Designing a nanobody against a Flavobacteriaceae DUF1801 protein

The target is a DUF1801 domain-containing protein from Flavobacteriaceae: MKTIDGYIDEASEVTIPIISHLRVLIHKASPEITENIKWNSPSFELDGKIICSIMAFKKHVNFMFSHGKQFRDNPNLLVNIGEKFNMKGIKQITKISDLPDDKILIKYIQEAVRFSKGY

The starting nanobody, numbered sequentially along its chain: EVQLVESGGGVVQPGGSLRLSCAASGSIDSIDAMAWYRQAPGKQRELVALIVRSGRAYSADSVKGRFTISRVNAKDTVYLQMNSLRPEDTALYYCYMHARVGGSIDEYWGQGTLVTVSS

Structure prediction before any mutation:
Amino acid sequence: MKTIDGYIDEASEVTIPIISHLRVLIHKASPEITENIKWNSPSFELDGKIICSIMAFKKHVNFMFSHGKQFRDNPNLLVNIGEKFNMKGIKQITKISDLPDDKILIKYIQEAVRFSKGY
Amino acid sequence: EVQLVESGGGVVQPGGSLRLSCAASGSIDSIDAMAWYRQAPGKQRELVALIVRSGRAYSADSVKGRFTISRVNAKDTVYLQMNSLRPEDTALYYCYMHARVGGSIDEYWGQGTLVTVSS
């Protein structure tokens, strides 16, 4: 499986709208972002660097940002994703309403883009 | 310019059926997903059903087993077959699409079609 469309084809039904919602917001936040699959999960990238990733499970989705530990804003909505990764994310998303407002999500994605460019 | 036009709404008795349709028009590069949302008076808009490019579909728990979303790729048209209708299904039903248009991914909404389930 090498595309996000193929990933969605194999995803559990309850996660499909969550993956689809995140996908559109990521591209709205930065139109230059490209799609890839890394470690069997959607990877959203700019200039070969990972900006954010989606990991879907049977009944929930985790959404992770590269450089999330370095964001300037308060990360109360974001939690650490493992000790070995420089990532923060939103875990245990079971429905779209578990996500922050679209404007806030777009801001987090844009912050990750900013760090990837060295700002 | 891209437009979504809904049809098929109306008044139906409890236990009855309706079929909503939504046609996308305009110059669309590709459609990633189409969906139906609904909004009852005094309530927030909620996702009812969603279908992705591959044909995988999601239905909300409140309508699962009663409503079926389907799509005709050649017509850029999505349908919502609504069976065993109940008074609580009364709402304005909105067509939704996220698609690539002119190289950019964005989301699009229809104007809505009213469904009234009443004796």

All structures and binding effects here are computed rather than measured, and they may be mistaken.

What does R53F do in the nanobody's CDR2 loop? It is predicted to bind much worse than the parent sequence, the best design so far. Arg53 forms a salt bridge with the target's Asp5, whereas phenylalanine lies against Asp5 and Asp9 with no charge to offer them. Nearby, the binder's Arg56 loses a hydrogen bond to the backbone of target Ile8, and its Ser59 loses one to target Glu13. An aromatic ring may be hard to accommodate beside this acidic patch.

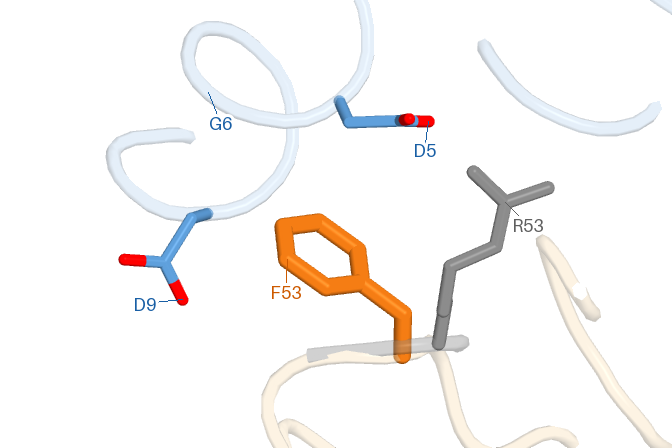
R53F beside target Asp5, Gly6 and Asp9, with the old side chain in gray, the new one in orange and target residues in blue. These views use one predicted model apiece and draw its polar contacts as dashes; some don't hold up in repeat predictions, and the text doesn't count them.

How does L50V, also in CDR2, compare? Predicted binding is unchanged. Leu50 only grazes the target's Ile16, Pro17 and Ser20, while the shorter valine rests against Glu13 and Ile16 in a shifted pose. The binder's Val52 comes away from target Ile8 and its Arg56 from Ile16, so the gains and losses may cancel. Leucine stays.

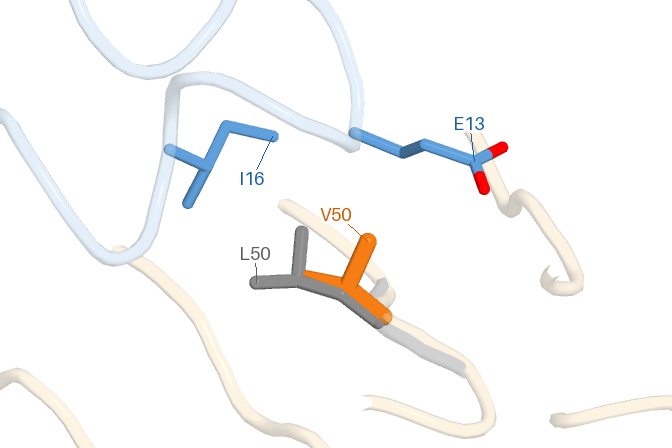
L50V with target Glu13 and Ile16, the old binder overlaid on the new pose.

What happens with A33L in CDR1? The change is predicted to be strongly deleterious. Ala33 makes only glancing contact with the target's Ser20, and with leucine in its place the nanobody has no reliable modelled pose. That leaves no new contacts from which to read a cause, and the change is dropped.

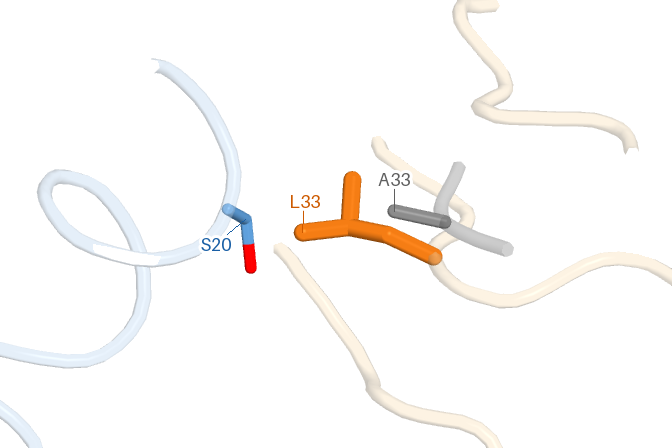
A33L near target Ser20.

And D32H, one position earlier? Predicted binding is improved, and this becomes the parent sequence. Asp32 hardly reaches the target's Arg23, while His32 settles against Asp5 as the pose shifts. The binder's Arg53 gains a salt bridge to target Asp9 and its His98 a hydrogen bond to Arg23, although some contacts, including that of binder Val52 with Ile8, are lost. Removing a negative charge may make it easier for CDR1 to approach the acidic Asp5.

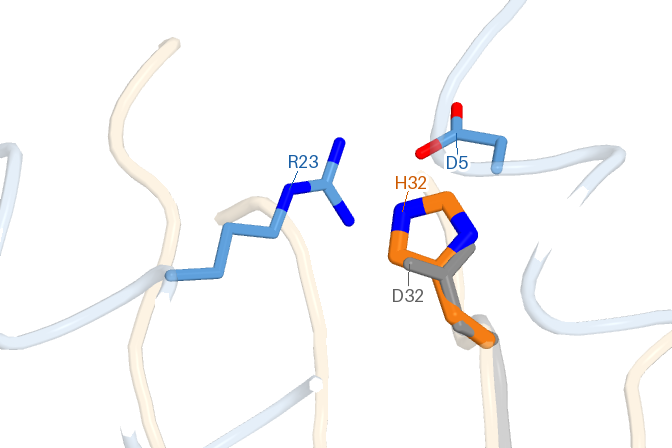
D32H with target Asp5 and Arg23, the old binder overlaid on the new pose.

What comes of S54P in CDR2? It is predicted to be neutral. In the current parent, Ser54 just brushes the target's Asp9, and proline makes no consistent contact at all. The pose moves, with the binder's His32 trading target Asp5 for Arg23 and its Val52 returning to Ile8. Proline restricts the backbone and cannot donate a hydrogen bond, but serine seems to have little to lose in this pose. The change is not kept.

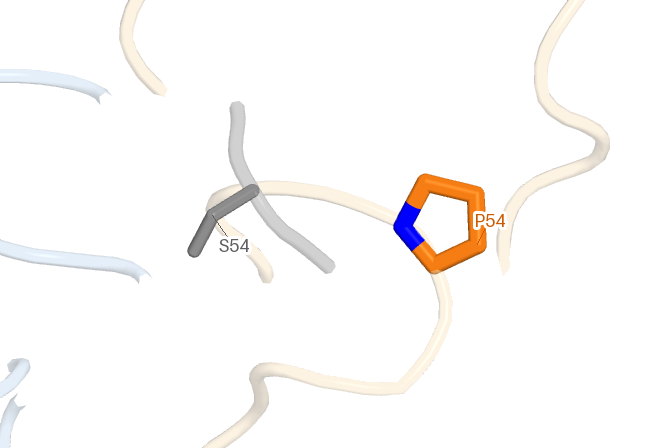
S54P, with the old binder overlaid on the new pose and no target residue near enough to draw.

How does A33W fare in CDR1? It is predicted to bind better and joins D32H in the parent sequence. Alanine now only skims the target's Ile16, whereas tryptophan lies across Ser20 and Val24. The nanobody shifts, bringing its His32 from target Asp5 to Arg23 and its Val52 onto Ile8.

Those two target residues are about one helical turn apart, and their small side chains plausibly leave room for a broad, flat ring. Size alone is an incomplete explanation, given the result with leucine. Shape may matter, though leucine was also tested with a different neighbor, Asp32.

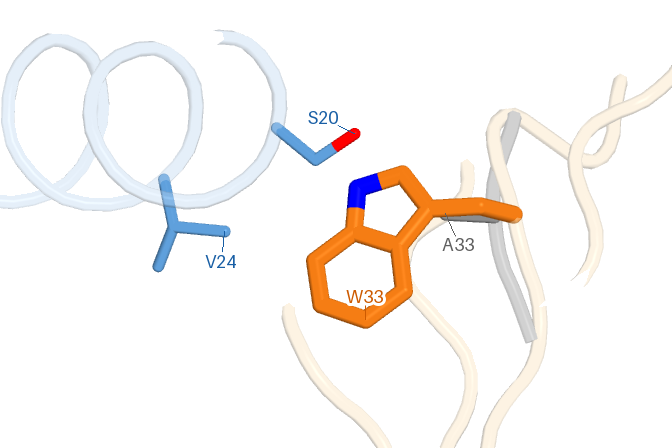
A33W with target Ser20 and Val24, the old binder overlaid on the new pose.

What about I105L, over in CDR3? Predicted binding stays about the same. Isoleucine and leucine both lean on the target's His27. Elsewhere the binder's Tyr58 picks up target Glu13 and its His98 lets go of Arg23. The two side chains are equal in size and differ in branching, a distinction to which this contact appears indifferent. Ile105 remains.

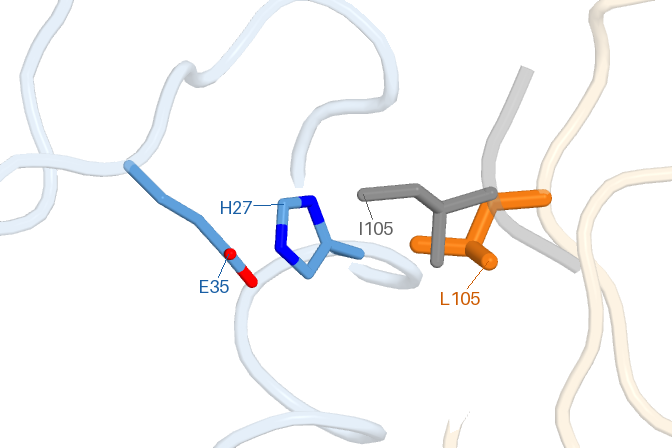
I105L near target His27 and Glu35.

Does V52T in CDR2 make a difference? The change is predicted to be neutral. Val52 sits against the target's Ile8, and threonine keeps that contact while also reaching Ile16. Threonine has nearly the shape of valine, with a hydroxyl replacing one methyl group. The extra contact may be offset by placing a polar group beside hydrophobic side chains, and the parent keeps valine.

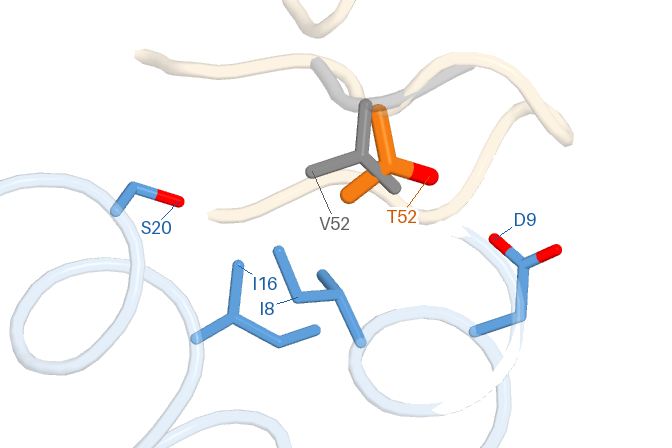
V52T among target Ile8, Asp9, Ile16 and Ser20.

What is the effect of R56K, further along CDR2? It leaves predicted binding essentially unchanged. Arg56 hydrogen-bonds to the backbone of the target's Asp9 and Ala11 and rests on Ile16, and lysine does all the same things. Both offer a long, flexible stalk ending in a positively charged hydrogen-bond donor, which suits backbone carbonyl oxygens. With no clear advantage for lysine, arginine is retained.

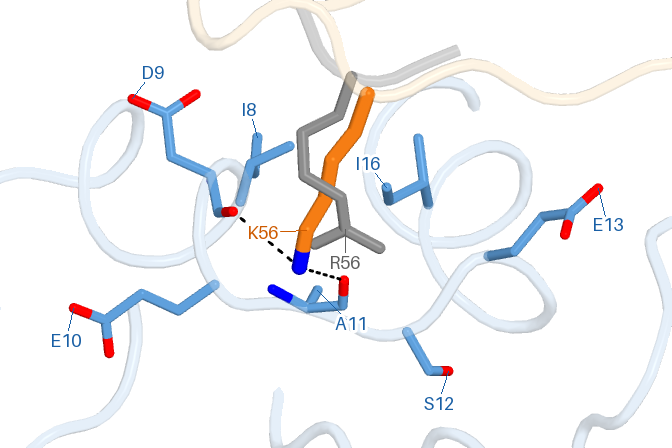
R56K beside the target stretch from Ile8 to Glu13, along with Ile16.

Where does R53S in CDR2 land? It is level with the parent sequence by the score. Arg53 both lies against the target's Asp5 and forms a salt bridge with it, while the short serine scarcely reaches that residue. The salt bridge therefore seems to contribute little, perhaps because water competes well for both charges. Serine is not adopted.

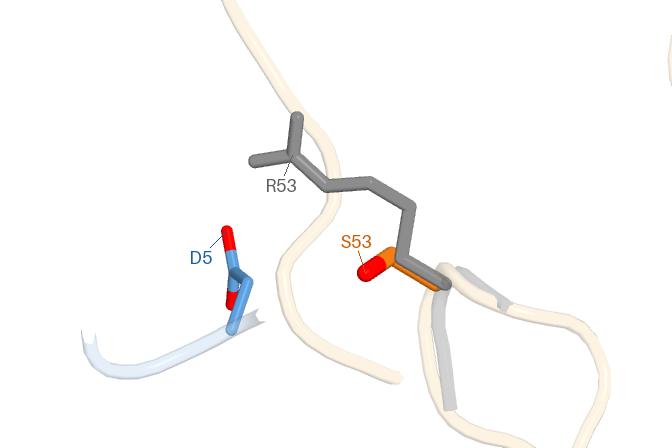
R53S near target Asp5.

How does R53F behave now that His32 and Trp33 are in place? It is predicted to impair binding and is set aside. Arginine's packing and salt bridge with the target's Asp5 disappear, and phenylalanine finds no lasting partner. Serine also gives up the salt bridge without penalty, so the missing charge is unlikely to be the whole cause. The bulky, rigid ring itself is the more likely problem, though the contacts do not show how.

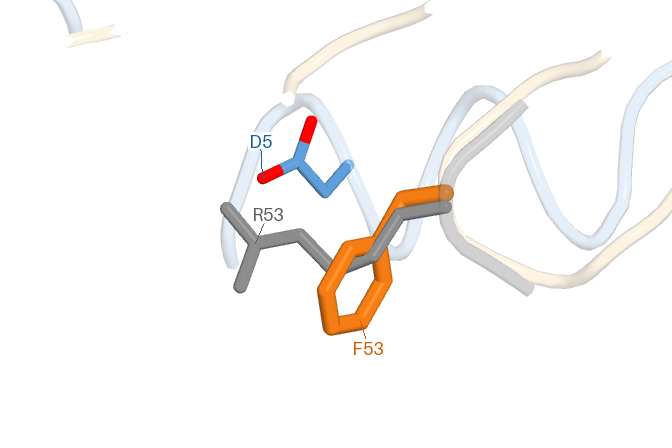
R53F near target Asp5.

What follows from Y58V in CDR2? This variant is superior by the score and becomes the parent sequence. Tyr58 rests on the target's Pro17, while valine fits against Glu13 and Ile16. The binder's Arg56 gives up its own contact with Ile16. A compact, branched side chain may nestle against that isoleucine and the nonpolar stem of the glutamate more comfortably than a long aromatic one does.

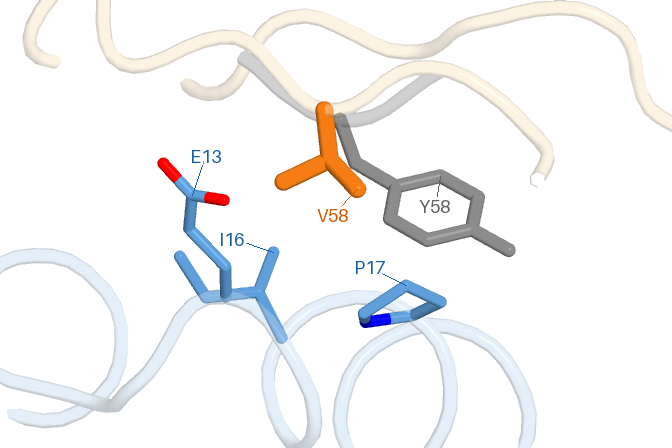
Y58V with target Glu13, Ile16 and Pro17.

Back in CDR1, what does H32Y do? Predicted binding is sharply reduced, so His32 stays. Histidine and tyrosine both lie against the target's Arg23. Elsewhere, the binder's Glu107 loses its packing on target Val24 and its Arg56 regains Ile16. These modest differences do not explain so large a drop. Tyrosine may simply be too long here, but that is a guess.

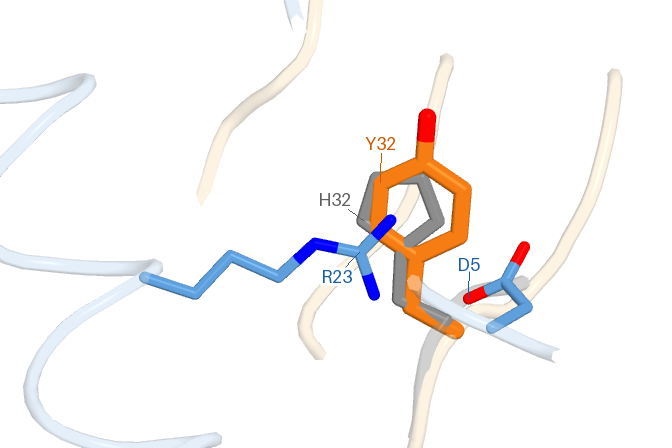
H32Y with target Asp5 and Arg23.

And W33Q next door? It is predicted to bind worse and is not carried forward. Tryptophan covers the target's Ser20 and Val24, whereas glutamine hydrogen-bonds to Ser20 and touches Ile16. In the shifted pose, the binder's His32 gains hydrogen bonds to target Asp5 and Arg23, but its Val52 leaves Ile8 and its Ser54 loses a hydrogen bond to Asp9. The new polar contacts apparently cannot make up for the broad ring and the pose it supports.

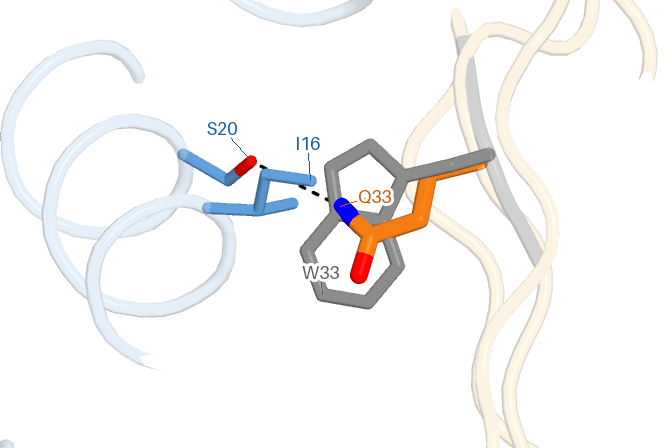
W33Q with target Ile16 and Ser20, the old binder overlaid on the new pose.

How does R56I in CDR2 turn out? The change is predicted to be deleterious, and arginine stays. Isoleucine makes contact with the target's Ile16, but its side chain cannot supply arginine's hydrogen bonds to the backbone of Asp9 and Ala11. Lysine preserved those bonds and was tolerated. Together, the two results suggest that this position needs a long, positively charged donor more than it needs hydrophobic packing.

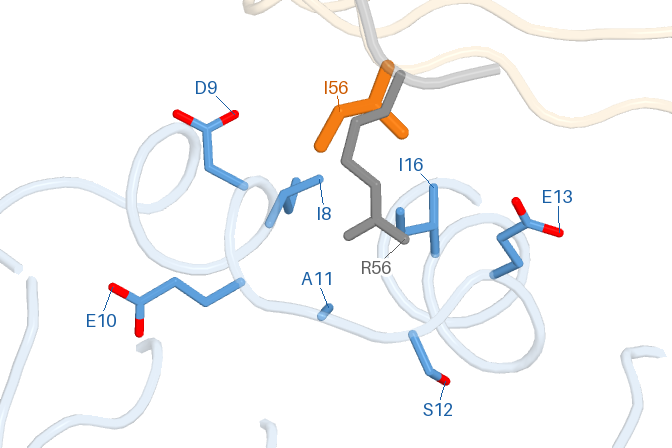
R56I beside the target stretch from Ile8 to Glu13, along with Ile16.

What does I105L in CDR3 do with Val58 in the parent? Predicted binding is again unchanged. Either side chain meets the target's His27, and the binder's His98 once more slips off Arg23, this time as its Arg56 picks up Ile16. The agreement across both parents suggests that either branching pattern will serve. Isoleucine is kept.

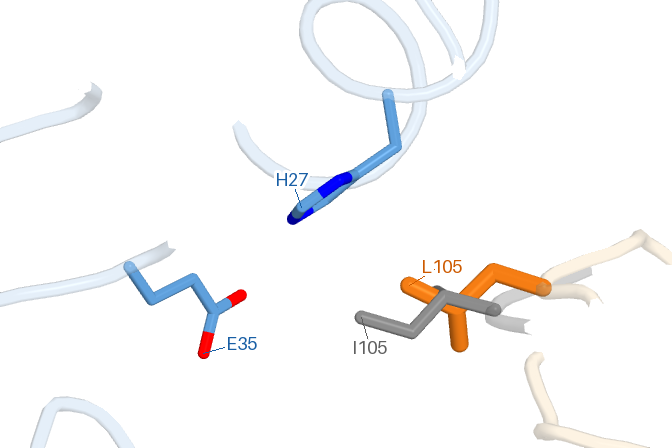
I105L near target His27 and Glu35.

What about R53L in CDR2? It is predicted to be neutral, leaving the parent sequence as it is. Leucine keeps arginine's packing against the target's Asp5 but cannot form the salt bridge. As with serine, the charge appears dispensable. Leucine's result also argues that hydrophobicity alone does not account for the trouble with phenylalanine, pointing instead to the ring's size or shape.

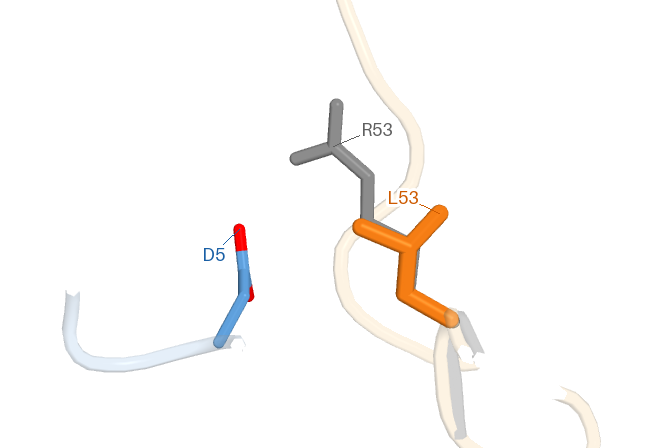
R53L near target Asp5.

The best design overall carries D32H, A33W and Y58V. It is predicted to bind much better than the starting nanobody, and its interface is modelled with confidence.

Its sequence is: EVQLVESGGGVVQPGGSLRLSCAASGSIDSIHWMAWYRQAPGKQRELVALIVRSGRAVSADSVKGRFTISRVNAKDTVYLQMNSLRPEDTALYYCYMHARVGGSIDEYWGQGTLVTVSS

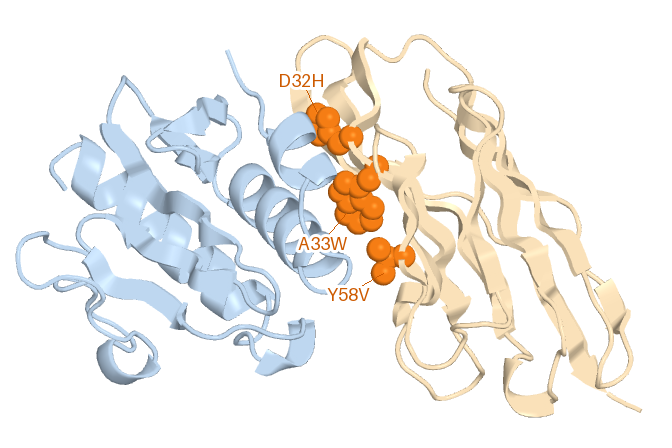
The final complex, with the target in pale blue, the binder in pale orange and the side chains that differ from the start as orange spheres.

For this target, the predictions favor a binder that covers the helical surface around Ser20, Arg23 and Val24. That means a broad tryptophan ring at binder position 33, over Ser20 and Val24, and histidine at 32, against Arg23. They also favor a compact valine at 58, against target Glu13 and Ile16, and arginine or lysine at 56 to hydrogen-bond with the target backbone at Asp9 and Ala11.

Other binder positions allow more freedom. Valine or threonine at 52 can meet target Ile8, isoleucine or leucine at 105 can meet His27, and arginine, serine or leucine all serve at 53, near Asp5. In CDR3, His98 packs against target Arg23 and Val24 and Glu107 forms a salt bridge with Lys28, but neither was varied, so their importance is untested.

The predictions argue against phenylalanine at binder position 53, tyrosine at 32, leucine or glutamine at 33, and isoleucine at 56. They reward side chains that fit the shape of the target's helical surface and preserve the hydrogen bonds to its backbone, while giving little credit to a salt bridge with its Asp5.